# Side-chain swaps in a nanobody against a 2'-5' RNA ligase family protein

The surface this nanobody covers combines hydrophobic and aromatic side chains on strands, glycine- and proline-rich loops, and the acidic start of a helix. It belongs to a 2'-5' RNA ligase family protein from Sciscionella.

Target sequence: MPEPGTTAVLVLLPEADPLLALADPGMTRPGIPAHIALSYPFLPRDQVTAAVTERIGALLAGTGPCEVVLEEISTAPGFVAVDVPSLQPLADRLRRAWPELVPYGGRFGSAPRTHLTVGMGGTDHEAALLTDRLRERLPVRGTVREAVLVTLGGAGWETLHTIPLC

Starting nanobody: QVQLQESGGGLVQPGGSLRLSCAASGSVSDMYNMGWYRQTPGNQRELVATISFRGRTEYADSLKGRFTISRENAENTVYLQMNSLKPEDTAIYYCKYVSYDSLYGAAIYWGQGTQVTVSS

In silico complex, binder last:
């Protein structure tokens, strides 16, 4: 579990929330609203200054895309997600601006693809069933209005800053 | 990175038992699955058993009832109890570790393997 004061830059996509209910209880479902990480973990909360939030805004604000389409499923053992390649340029800008930020010490590579996780940590059978159910529900369209900088506090994730994208 | 160390292999007579262990160390995830696969010369690795983060198990059909997988989360260790061993169980047994993150996906790691030999 992440430590309190951990931050992330996310795009929230509540239109995808019904997809998160498809995973069997043996799998772990991401929290709602459904989301795509642009940067996670980002800087610790105590290092998020006004200059940092201004820089995030300068990199992302007003740049789009205004809509995403969820259609391509990606899988790994016990893991099912939907690719969101249209958001990759936003994630790449943040990564280039803060190259010292390495996700989980490199456990997941240096430049993960932007995606919306649907279920994880299950058996391969559970992932296969989830994939079949998910295929019946795609494509799903969502509206992208903003990115959010969030931090983990005592009551869960909370928004520190909102960056308009469209 | 995650390092995996298997132990508990060796030589055993038919009908005997062995308990394999695999300990994960390094950058161990908060959420991960583990499992055992085995390989004989000239063949691909085949599933033996897996156990999910929440304790759900899968077994190769032919091995269910003789082999039991379990995990000890405090030690980041998975065990394979192998009972009623037969010569056909002779193989190199590999530990598999899959870490998960909702934002970055899944990463797969393999151990170096431990030899199990079932012979008179």
């Amino acid at each position: 579990m992440p430590e309190p004061g951990t931050t992330a830059v996310l795009v929230l996509l509540p239109e995808a929330d019904p997809l998160l209910a498809l995973a069997d209880p043996g799998m772990t479902r991401p929290g709602i609203p459904a989301h795509i990480a642009l940067s996670y973990p980002f800087l610790p909360r105590d290092q998020v200054t006004a200059a940092v939030t201004e820089r995030i805004g300068a990199l992302l604000a007003g740049t789009g895309p205004c809509e995403v389409v969820l259609e391509e499923i990606s899988t790994a053992p016990g893991f099912v997600a939907v690719d969101v390649p249209s958001l990759q340029p936003l994630a790449d800008r943040l990564r280039r601006a803060w190259p010292e930020l390495v996700p989980y010490g490199g456990r997941f590579g240096s430049a993960p693809r932007t995606h919306l996780t649907v279920g994880m940590g299950g058996t391969d059978h559970e992932a296969a069933l989830l994939t079949d159910r998910l295929r019946e529900r795609l494509p799903v369209r969502g509206t992208v209005r903003e990115a959010v900088l969030v931090t983990l506090g005592g009551a869960g994730w909370e928004t520190l800053h909102t960056i308009p994208l469209c | 990175q995650v390092q995996l160390q298997e132990s508990g292999g060796g030589l055993v007579q038919p009908g005997g038992s062995l308990r394999l262990s695999c300990a994960a160390s390094g950058s161990v995830s908060d959420m991960y699955n583990m499992g055992w696969y085995r390989q004989t010369p000239g063949n691909q690795r085949e599933l033996v058993a897996t156990i999910s983060f929440r304790g759900r198990t899968e077994y190769a059909d032919s091995l269910k009832g003789r082999f039991t997988i379990s995990r000890e989360n405090a030690e980041n260790t998975v065990y394979l109890q192998m009972n009623s061993l037969k010569p056909e169980d002779t193989a190199i047994y590999y530990c598999k570790y899959v870490s998960y993150d909702s934002l970055y996906g899944a990463a797969i790691y393999w151990g170096q393997g431990t030899q199990v030999t079932v012979s008179s």

No experiment stands behind these structures or binding outcomes; all are predictions. Numbering runs sequentially along each chain, without an antibody scheme. Swaps are always in the nanobody, and each candidate is built on and compared with the current lead, initially the starting design.

## I108E

I108, in CDR3, rests against target P77. The swap gives a predicted affinity gain and becomes the current lead.

Glutamate keeps that contact, and binder Y104 gains a backbone hydrogen bond to target H115. No salt bridge appears, so the cause is uncertain; the site may simply suit a polar group.

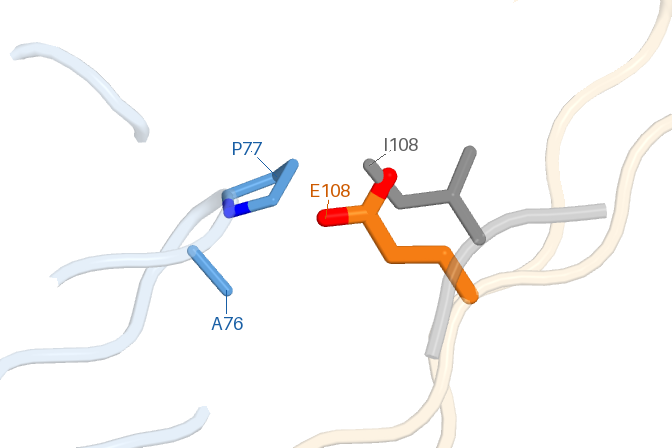
I108E beside target A76 and P77, with the old side chain gray, the new one orange and target residues blue. The close-ups each come from a single predicted structure, whose polar contacts are dashed; the text follows the consensus of the predictions, so the two can differ.

## Y100F

Y100, in CDR3, hydrogen-bonds to the backbone of target P77 and lies against target G78, F79, M120 and G121. Carrying Y100F, the modelled complex appears far less stable than the current lead.

No reliable binding pose emerges. Phenylalanine lacks only the hydroxyl, suggesting that this group anchors the ring.

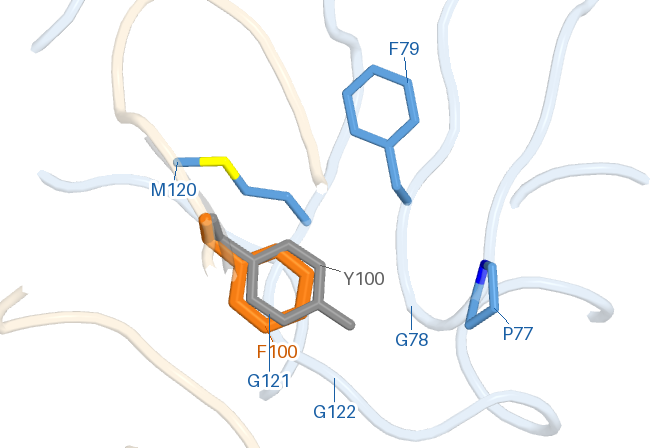
Y100F with target P77, G78, F79 and M120.

## N33H

N33, in CDR1, hydrogen-bonds to the backbone of target G122. Given N33H, the model expects greatly diminished binding.

The nanobody cannot be placed with confidence. Histidine's ring may be too bulky so close to the target backbone.

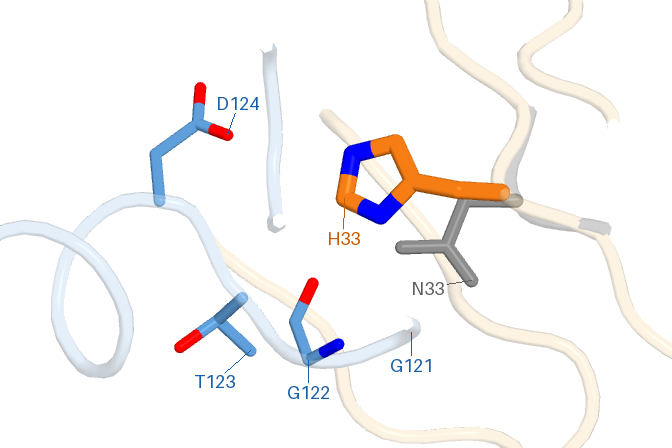
N33H, laid onto the earlier design's pose, near target G121 to D124.

## S52D, R56S and Y109H

In CDR2, S52 grazes target G121 and G122, while R56 hydrogen-bonds to the backbone of target G26 and forms a salt bridge with target E126. Y109, in CDR3, brushes target R107. This candidate is expected to fall far short of the current lead in binding.

Its pose is unresolved. Removing a positive charge and adding a negative one near an acidic patch is a plausible cause, but no swap can be singled out.

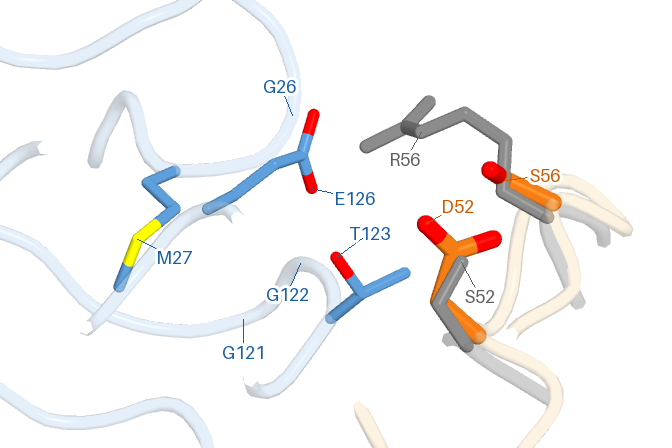
R56S and S52D with target G26, G121, G122 and E126.

## A106I

A106, in CDR3, touches target F79. I'd call A106I neutral for predicted binding, and the current lead stays.

Isoleucine also reaches target A76. There seems to be room for a larger hydrophobic group, but little reward.

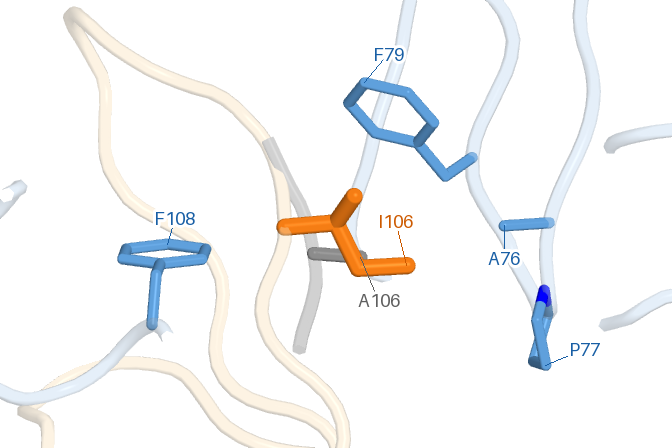
A106I near target A76 and F79.

## Y100R

Binder Y100 still bonds to the target's P77 backbone and sits against its G78, F79, M120 and G121. Arginine here brings a large predicted affinity loss.

Again no dependable pose is found. Arginine can donate hydrogen bonds, but its flexible, charged side chain probably cannot replace a ring and hydroxyl on this nonpolar patch.

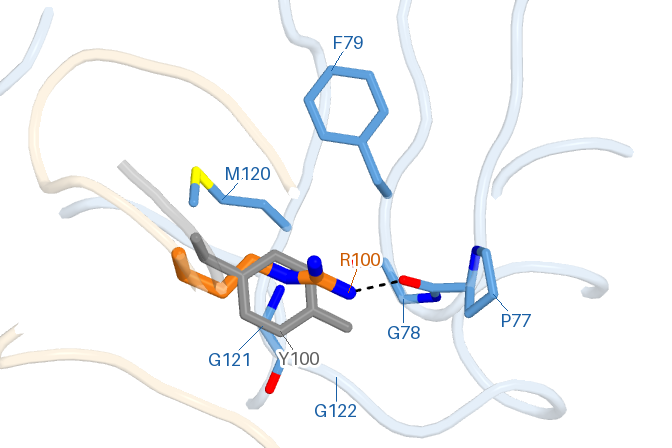
Y100R with target P77, G78, F79 and M120.

## L103F

L103, in CDR3, nestles among target L10, H35, Y40 and W157. Carrying L103F, the modelled complex appears more stable, and this candidate becomes the current lead.

Phenylalanine keeps those partners and adds target A37, probably filling the aromatic-lined pocket more completely. Binder Y104 picks up target P112 and gives up its bond to target H115.

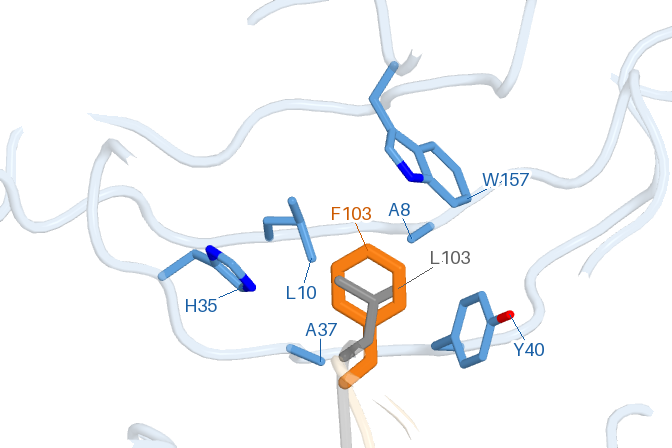
L103F among target L10, H35, A37, Y40 and W157.

## S99L

S99, in CDR3, has no consistent target contact. Given S99L, the model expects much weaker binding.

Leucine meets target R107, binder Y109 loses its contact with that arginine, and binder K96 touches target P77. Leucine may be competing with Y109 for space, though these shifts hardly explain so large a drop.

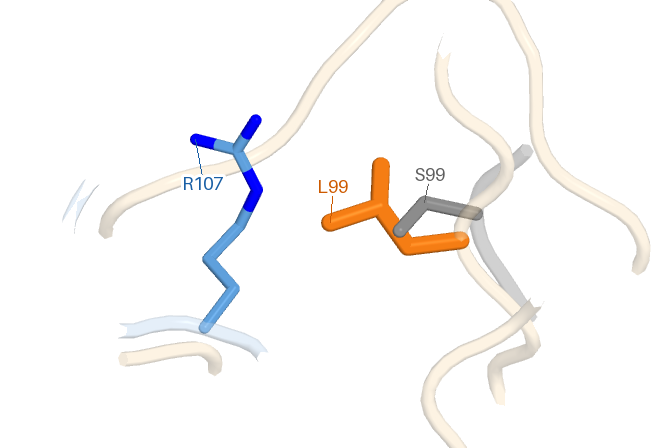
S99L beside target R107.

## Y104L, A106V and Y109D

All three lie in CDR3. Binder Y104 hydrogen-bonds to the backbone of target Y40 and contacts target Y40, P103 and P112; A106 touches target F79, and Y109 leans on target R107. This candidate is expected to surpass the current lead in binding, and replaces it.

L104 sits against target Y40, P103, Y104 and F108, and V106 adds target A76. D109 forms a salt bridge with target R107, to which binder S99 now hydrogen-bonds. Hydrophobic fit and charge pairing could both help, but this comparison cannot divide the credit.

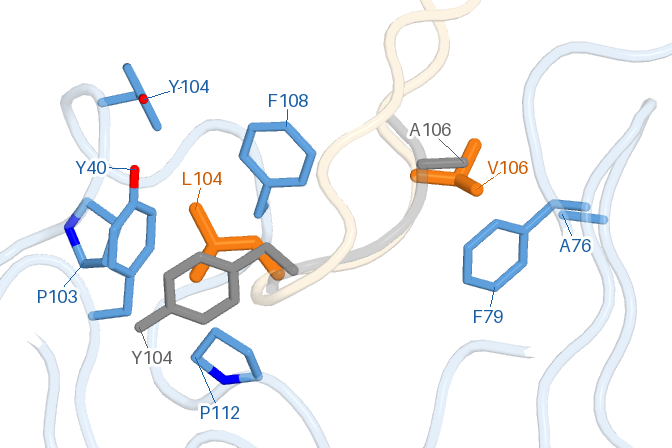
Y104L and A106V with target Y40, A76, F79, P103, Y104 and F108.

## S102A

S102, in CDR3, makes a backbone hydrogen bond with target T117 and touches target M120. I'd call S102A neutral for predicted binding, so it is not kept.

Alanine only skims target H35, T117 and M120, and binder D30 leaves target M1. The serine's contacts appear dispensable.

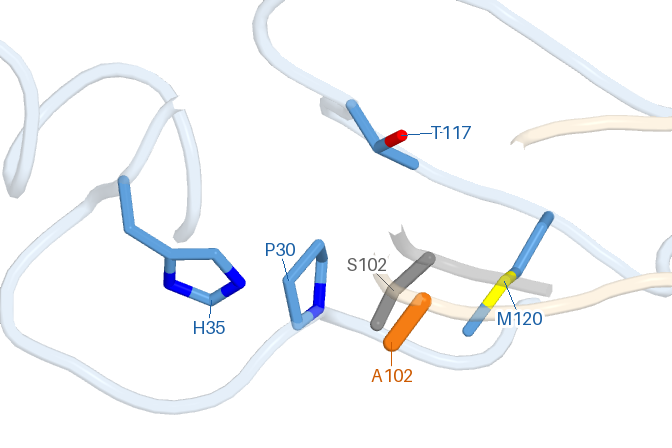
S102A near target H35, T117 and M120.

## N33G

Binder N33 lies against target G121 and bonds to the backbone of target G122. Glycine leaves predicted affinity at parity, and the current lead stands.

Both contacts vanish, but binder F53 gains a backbone-to-backbone hydrogen bond with target G121, which may compensate. This suggests that histidine's problem was bulk rather than a missing bond.

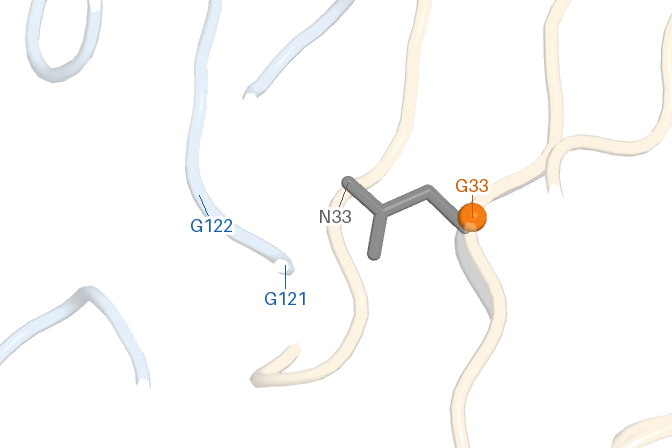
N33G beside target G121 and G122.

## V28I

V28, in CDR1, makes no lasting target contact. Carrying V28I, the modelled complex appears about as stable as the current lead, which stays.

Isoleucine also remains clear of the target, so its extra carbon presumably has nothing to act on.

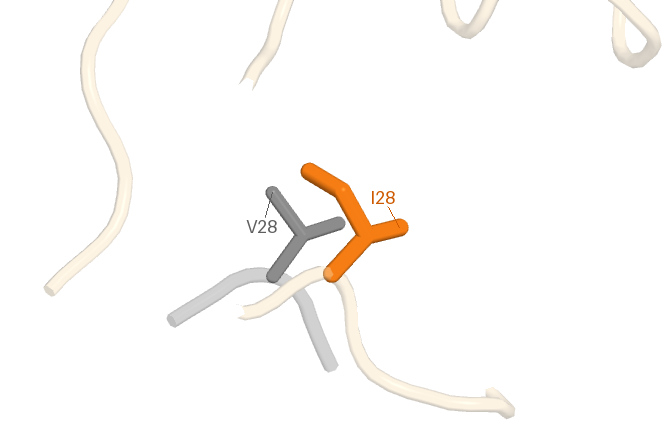
V28I, with no target residue close enough to draw.

## V28I, S99L and S102A

Binder V28 is off the interface, S99 hydrogen-bonds to target R107, and S102 contacts target T117 and M120. Given all three swaps, the model expects essentially unaltered binding, and none is kept.

I28 reaches target Y104, L99 meets target F108, and A102 touches target P30 and makes a backbone hydrogen bond with target H35. Binder D30 and N33 lose their packing on target M1 and G121, respectively.

S99L was very costly earlier. Its tolerance here could reflect the accompanying swaps or the remodelled CDR3, which no longer has the bulky Y109.

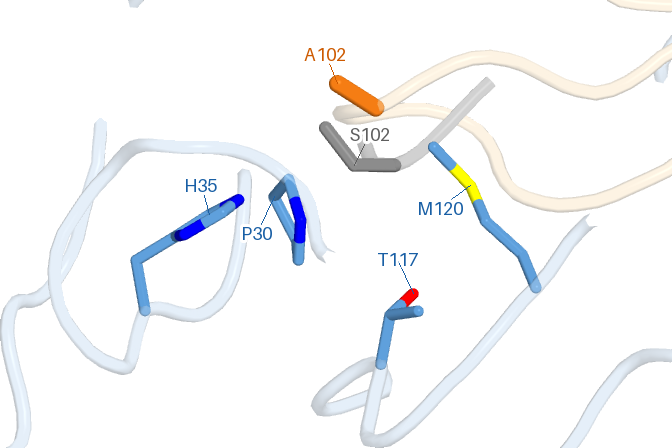
S102A near target P30, H35, T117 and M120.

## S102A, F103I and A107W

In CDR3, S102 contacts target T117 and M120, F103 occupies the pocket by target H35 and W157, and A107 touches target R107 and F108. This candidate is expected to bind far more weakly than the current lead.

I103 loses target H35 and A37 while reaching target A8 and I32, and W107 finds no new partner. A102 makes a backbone bond with target H35, and binder Q1 bonds to target R107. Binder S99, D101 and L104 lose contacts with target R107, F108 and P103, respectively.

Since S102A alone was neutral, poorer pocket fit or crowding by tryptophan seems likelier, though neither is isolated.

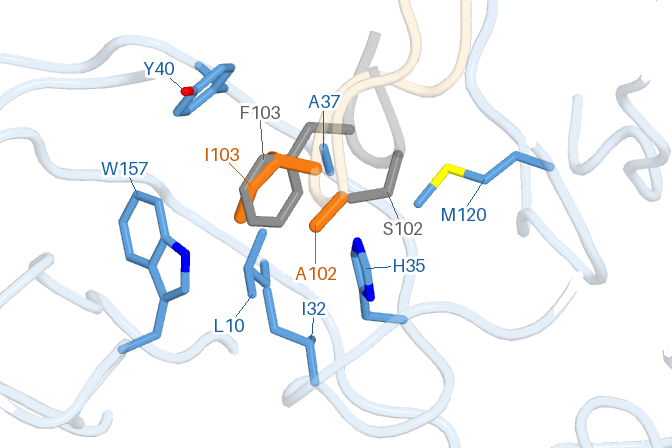
F103I and S102A with target L10, I32, H35, Y40 and W157.

## S52T

Binder S52, in CDR2, makes only glancing contact with target G121. I'd call S52T neutral for predicted binding, leaving the current lead in place.

Threonine settles against target G122 and T123. Its extra methyl apparently fits but buries too little to matter.

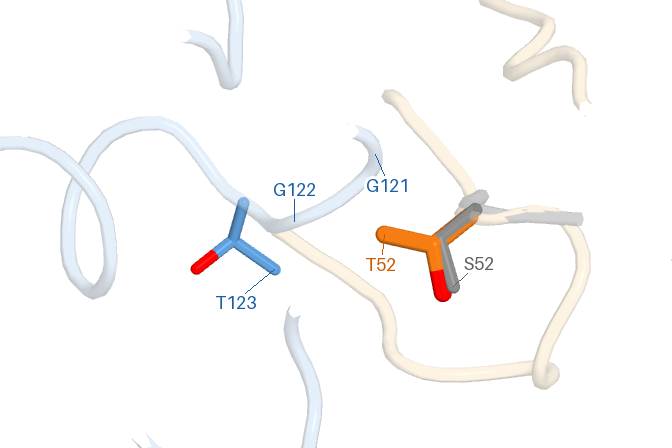
S52T beside target G121, G122 and T123.

## L104Y

Binder L104 rests on target Y40, P103, Y104 and F108. Restoring tyrosine gives a predicted affinity loss, so leucine stays.

Tyrosine keeps those partners, adds target P112 and regains the bond to the backbone of target Y40. However, binder D101 loses target F108, and binder S102 loses target T117 and M120. The larger ring may push its neighbours out of place. This reversal isolates leucine as the better choice in this background, despite its fewer contacts.

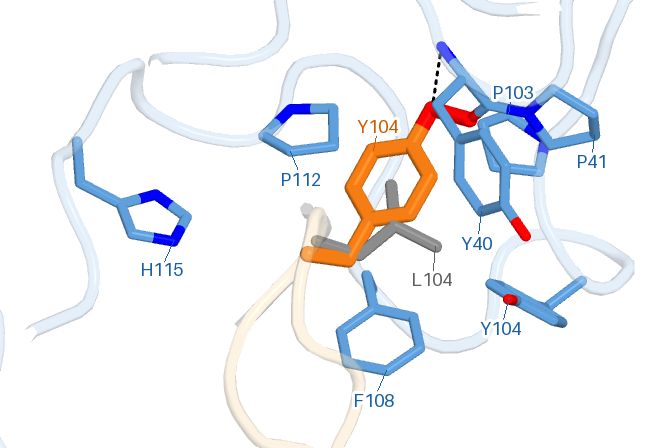
L104Y with target Y40, P103, Y104, F108 and P112.

## What this target wants from a binder

The best design carries L103F, Y104L, A106V, I108E and Y109D, all in CDR3, and is predicted to bind far better than the start.

Final nanobody: QVQLQESGGGLVQPGGSLRLSCAASGSVSDMYNMGWYRQTPGNQRELVATISFRGRTEYADSLKGRFTISRENAENTVYLQMNSLKPEDTAIYYCKYVSYDSFLGVAEDWGQGTQVTVSS

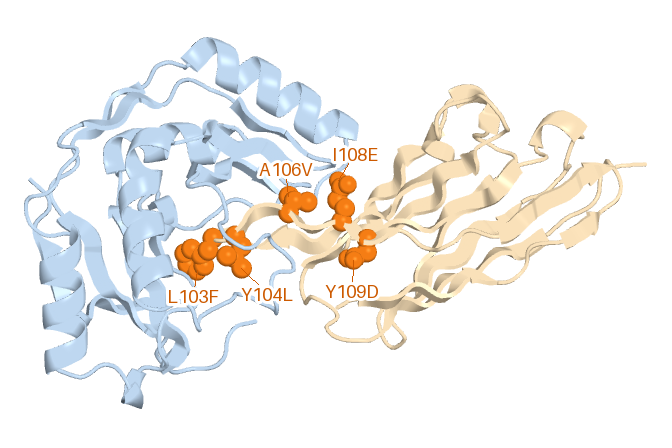
The whole final complex, with the target pale blue, the binder pale orange and the changed side chains as orange spheres.

The predictions favor a CDR3 built around tyrosine at 100, bonded to the target's P77 backbone, phenylalanine at 103 in the pocket by target H35 and W157, and leucine at 104 against target Y40 and F108. They favor glutamate over isoleucine at 108. A modest hydrophobic residue suits 106, and aspartate at 109 pairs with target R107, though neither has a demonstrated benefit alone.

Outside CDR3, the modelled interface retains binder R54 on target T28, R56 paired with target E126, and E58 on the backbone of target D124 and H125. Compact side chains suit binder positions 33, 52 and 102.

The predictions argue against replacing binder Y100, adding bulk at 33, or using leucine at 99 without checking its neighbours. They also disfavor the combinations that make CDR2 more negative or pair isoleucine at 103 with tryptophan at 107.